The target was a phosphoesterase.

Target sequence: MQIGVIADTHSKMRPEALEALKGSDLILHAGDVGRDEVLEALEAIAPVVAIRGNIDKTGRAANLPDVQDLEFLGHAFYMLHDVKTLDIDPQGRYRVVIAGHSHKPRNEWVGDVLYFNPGGAGPRRFTLPITVGRLEVNEDGVSGEIIELPV

Starting minibinder sequence: MSSAKEYVDMGKDFFEKLYKEEGGKTEKFNEKFEFFFMAATVLIQRDASKGDENQFDVLKFLEELLKKYDMPELNKDLKRAEKRLEEILSQ

All structures and effects on binding were computed rather than measured, and are best read as plausible estimates.

## Variant 1: L43F

L43F, in helix 2 of the starting binder, made predicted binding far weaker. The original leucine lay against Pro47 in a target loop, whereas the phenylalanine variant could not be placed reliably on the target. An aromatic ring may have been the wrong shape for this site. The starting design remained the baseline.

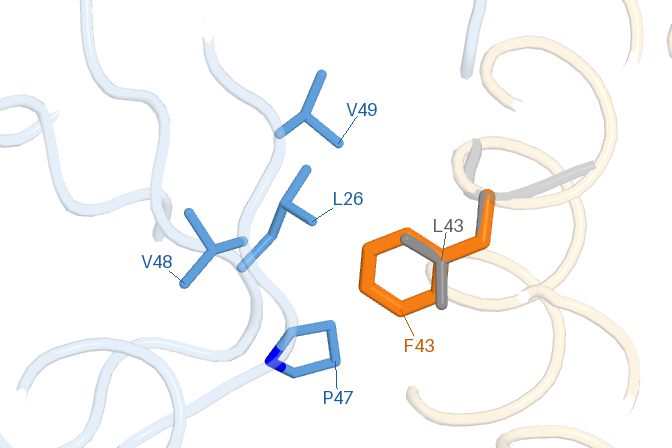
L43F laid onto the earlier design's pose, with the old side chain in gray, the new one in orange and target Leu26, Pro47, Val48 and Val49 in blue. Only one of the repeated predictions is pictured each time, with dashes for its possible hydrogen bonds; the text follows the consensus of the predictions, so the two can differ.

## Variant 2: V42A

The helix 2 mutation V42A was predicted to destabilize the complex severely. Valine had rested on a hydrophobic patch formed by target strand residues Leu26, Leu70 and Phe72. With alanine, no dependable binding arrangement emerged, probably because a lone methyl group covered too little of that surface. Valine was retained.

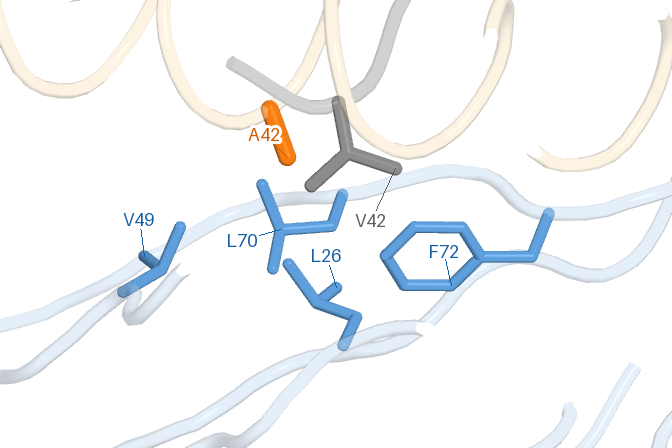
V42A beside target Leu26, Val49, Leu70 and Phe72.

## Variant 3: S2R

With S2R, in the binder's N-terminal loop, predicted binding was stronger. Serine had only grazed Glu43 on a target helix, while arginine formed a hydrogen bond to it through the binder's backbone. A positive side chain near the glutamate plausibly added electrostatic attraction. This variant became the baseline.

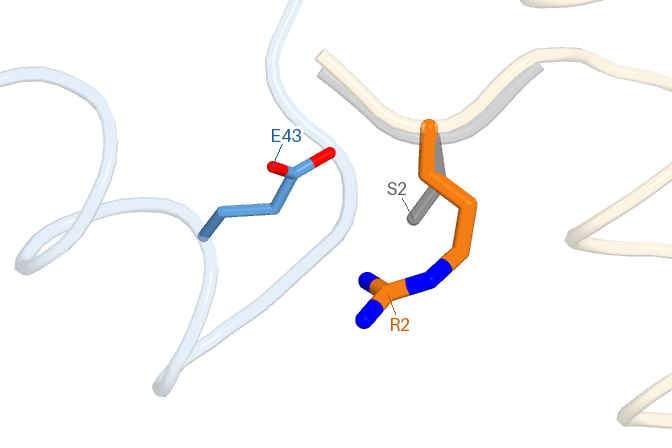
S2R next to target Glu43.

## Variant 4: R84V

Predicted binding was greatly reduced by R84V in helix 4. Arginine had held target Asp69 through both a salt bridge and a hydrogen bond to that residue's backbone. A short, nonpolar valine can supply neither, which may explain why the variant had no well-defined position on the target. The mutation was dropped.

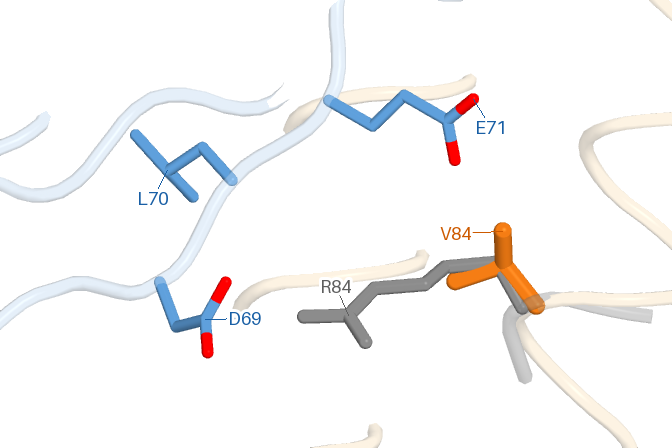
R84V with target Asp69, Leu70 and Glu71.

## Variant 5: L43M

L43M in helix 2 gave much weaker predicted binding and was not kept. Methionine still touched target Pro47, as leucine had, so the contacts alone did not explain the loss. Taken with L43F, the result suggested that this site depended on leucine's particular branched shape as well as its hydrophobicity.

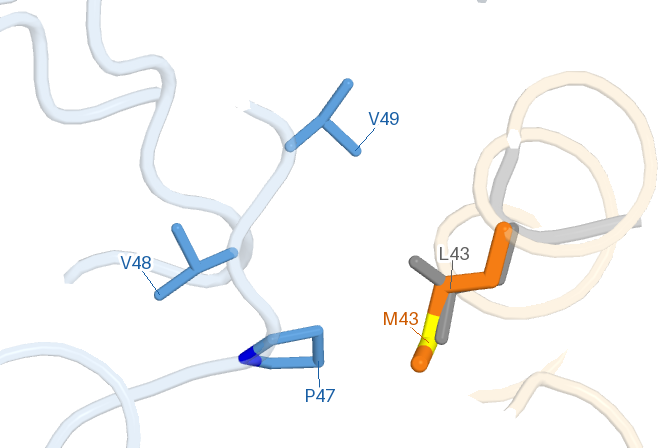
L43M near target Pro47, Val48 and Val49.

## Variant 6: Y7W

In helix 1, Y7W was predicted to destabilize the complex. Both tyrosine and tryptophan leaned against target Pro47, a common pairing of aromatic ring and proline. No lost contact accounted for the difference, although the larger indole may have fitted less comfortably. The baseline kept tyrosine.

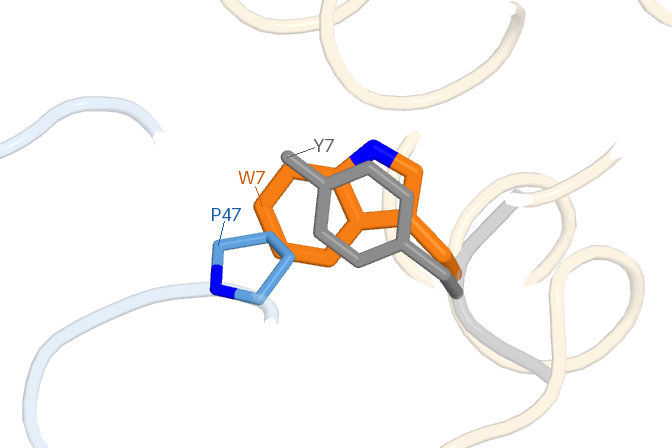
Y7W alongside target Pro47.

## Variant 7: K50Q

K50Q in helix 2 improved predicted binding. Lysine had made no lasting contact with the target, but glutamine settled against Pro65 in a target loop. A neutral amide is cheaper to partly bury than a charged amine, which may have let the interface extend here. K50Q joined S2R in the baseline.

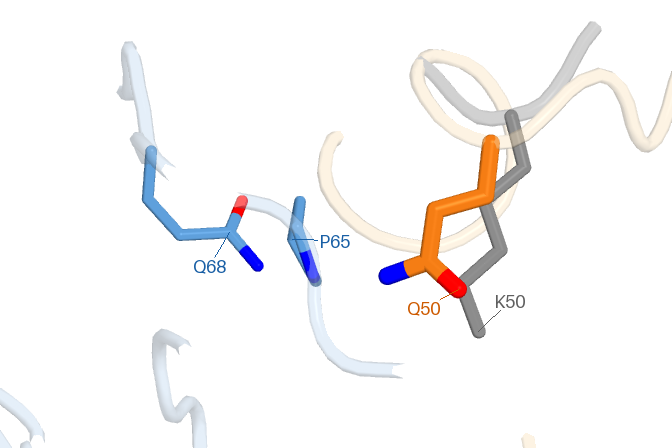
K50Q with target Pro65 and Gln68.

## Variant 8: F35K

The mutation F35K, in helix 2, was predicted to stabilize the complex. Lysine preserved the packing that phenylalanine had made against target Met1 and Asp25, and added a salt bridge to Asp25. Its hydrocarbon stem and positive tip probably suited this partly acidic surface better than a nonpolar ring.

Contacts also appeared elsewhere, between binder Met1 and target Leu39, binder Met38 and target Phe72, and binder Arg80 and target Glu71. F35K was carried forward with S2R and K50Q.

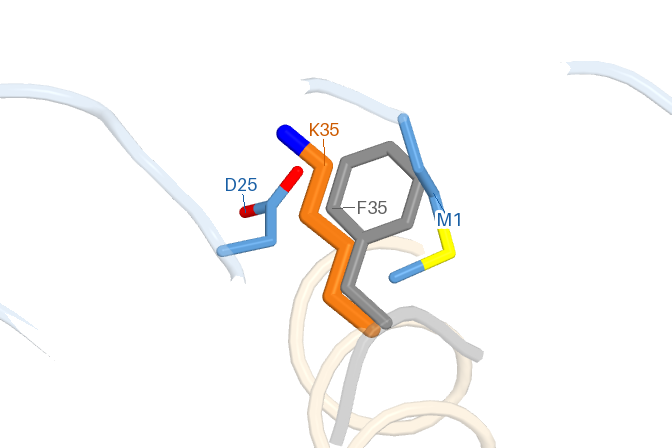
F35K beside target Met1 and Asp25.

## Variant 9: R46M

Predicted binding was weaker with R46M in helix 2. Methionine maintained the contact with target Val49 but could not reproduce arginine's hydrogen bond to the backbone of target Val48, a likely cause of the decline. Binder Arg2 also lost the packing and salt bridge that it made with target Glu43 in this baseline, while binder Met1 gained a contact with target Leu64. Arginine stayed at position 46.

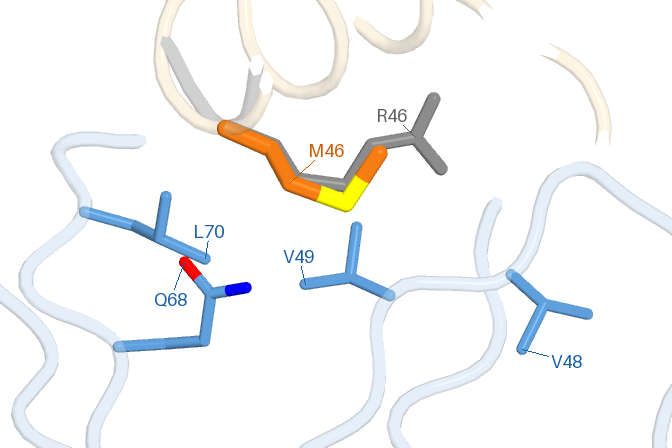
R46M among target Val48, Val49, Gln68 and Leu70.

## Variant 10: M38Y

M38Y in helix 2 left predicted binding essentially unchanged. Tyrosine covered target Met1, Phe72 and Leu73, just as methionine had. This hydrophobic site apparently had room for a ring but offered it no advantage, and the baseline stood.

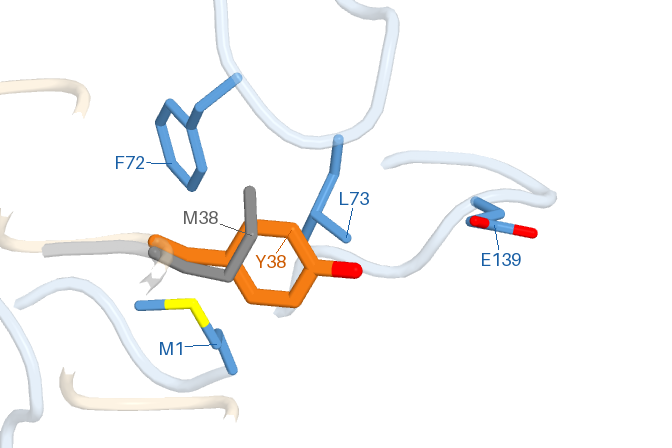
M38Y with target Met1, Phe72, Leu73 and Glu139.

## Variant 11: M38L

At the same position, M38L was predicted neither to stabilize nor to destabilize the complex appreciably. Leucine reached target Met1 and Leu73 but no longer Phe72. Binder Arg2 lost its salt bridge to target Glu43, and binder Gln45 and Arg80 ceased to pack against target Glu71. These contacts therefore seemed dispensable in this variant. Methionine was retained.

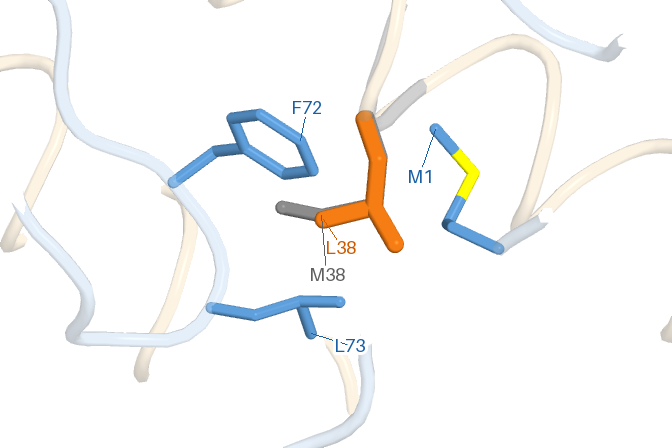
M38L near target Met1, Phe72 and Leu73.

## Variant 12: D77Y

With D77Y in helix 4, predicted binding stayed about the same. Aspartate had placed a negative charge close to target Glu139, whereas tyrosine hydrogen-bonded to that glutamate and lay against both it and target Leu73. The local gain may have been offset, since binder Val42 lost contact with target Leu70, as did binder Arg80 with target Glu71. The mutation was not adopted.

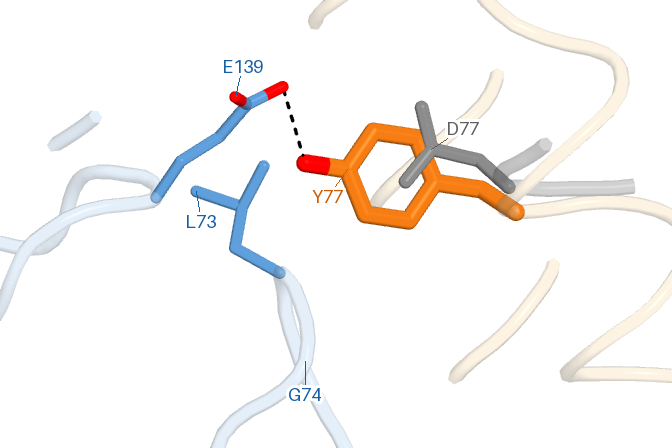
D77Y beside target Leu73, Gly74 and Glu139.

## Variant 13: K76N

The helix 4 mutation K76N had little effect on predicted binding. Lysine had formed a salt bridge with target Glu139, while the shorter, neutral asparagine found no persistent partner. The bridge between binder Arg2 and target Glu43 disappeared too. Both ion pairs may have contributed little, as is common when water competes for the charges. The baseline kept lysine.

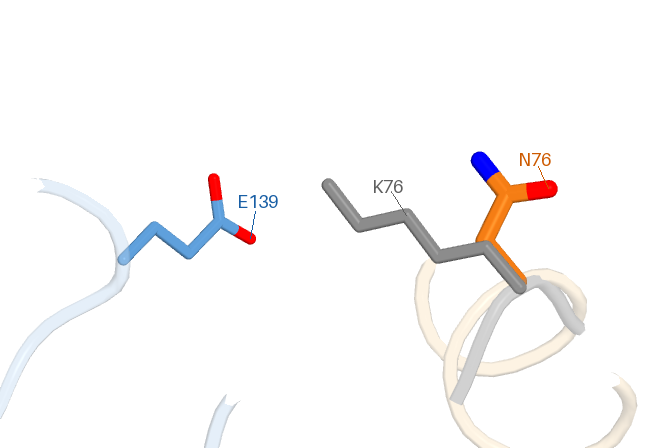
K76N next to target Glu139.

## Variant 14: P72S

Predicted binding was effectively unchanged by P72S in helix 4. Neither proline nor serine engaged the target consistently, as expected for a position outside the interface. The mutation was not carried forward.

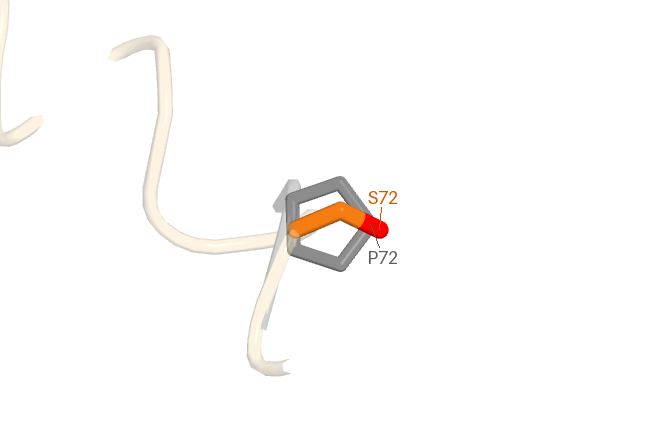
P72S, with no target residue close enough to be drawn.

## Variant 15: R2K

R2K, in the N-terminal loop, gave predicted binding comparable to the baseline's. Like arginine, lysine rested against target Glu43 and hydrogen-bonded to it through the binder's backbone, but it formed no salt bridge. This again suggested that the bridge itself mattered little. Arginine remained in place.

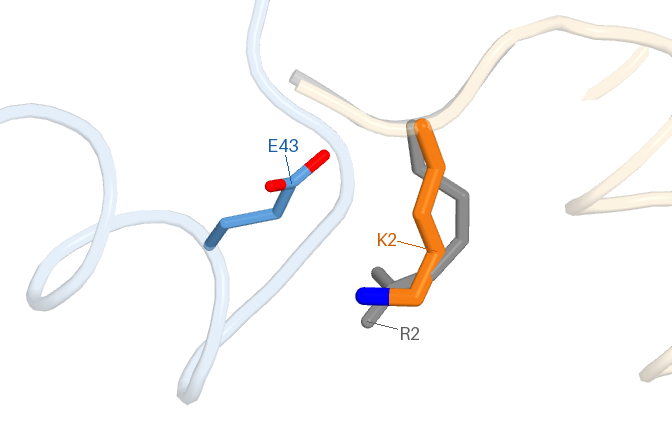
R2K alongside target Glu43.

## Variant 16: V42L

V42L in helix 2 reduced predicted binding and was set aside. Leucine kept valine's contacts with target Leu26, Leu70 and Phe72 and also reached Val49, but binder Arg80 lost touch with target Glu71. The extra bulk may have disturbed how the binder sat. Together with V42A, this pointed to a site closely matched to valine's size.

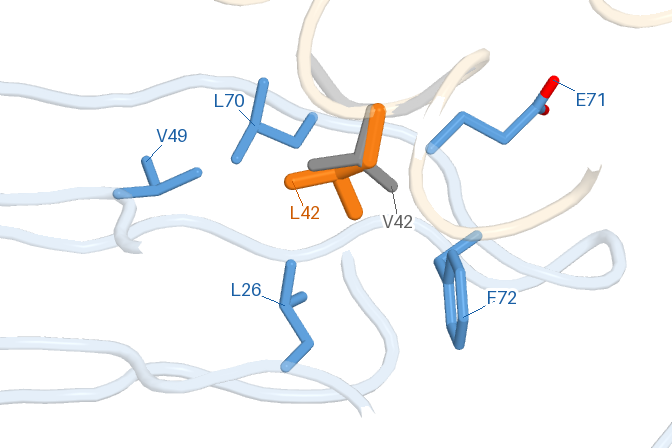
V42L among target Leu26, Val49, Leu70, Glu71 and Phe72.

## Overall best design

The best design was variant 8, which carried S2R, F35K and K50Q. Its predicted binding was far stronger than that of the starting design, and its interface was modelled with confidence.

Final sequence: MRSAKEYVDMGKDFFEKLYKEEGGKTEKFNEKFEKFFMAATVLIQRDASQGDENQFDVLKFLEELLKKYDMPELNKDLKRAEKRLEEILSQ

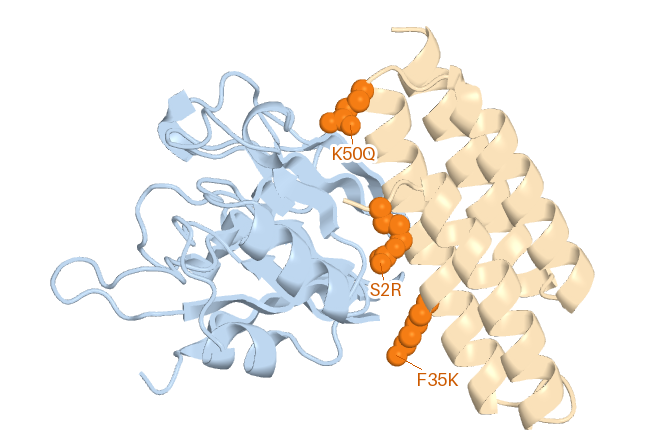
The whole final complex, with the target in pale blue, the binder in pale orange and the side chains changed by S2R, F35K and K50Q as orange spheres.

## What the target wants from a binder

The predictions favored a closely fitted hydrophobic core on binder helix 2, with Val42 on target Leu26, Leu70 and Phe72, and Leu43 on target Pro47, joined there by binder Tyr7. They also favored arginines able to hydrogen-bond to the target's backbone: binder Arg46 to Val48, and especially binder Arg84 to Asp69, whose charge it also complemented.

Around this core, the preferred binder residues were lysine at 35 facing target Asp25, glutamine at 50 against target Pro65, and a long, positive side chain at 2 beside target Glu43. Binder position 38 accepted methionine, leucine or tyrosine, and the mutations tried at 72, 76 and 77 made little difference.

The predictions argued against shrinking or enlarging binder Val42, exchanging Leu43 for phenylalanine or methionine, expanding Tyr7 to tryptophan, or replacing Arg46 or Arg84 with a nonpolar side chain.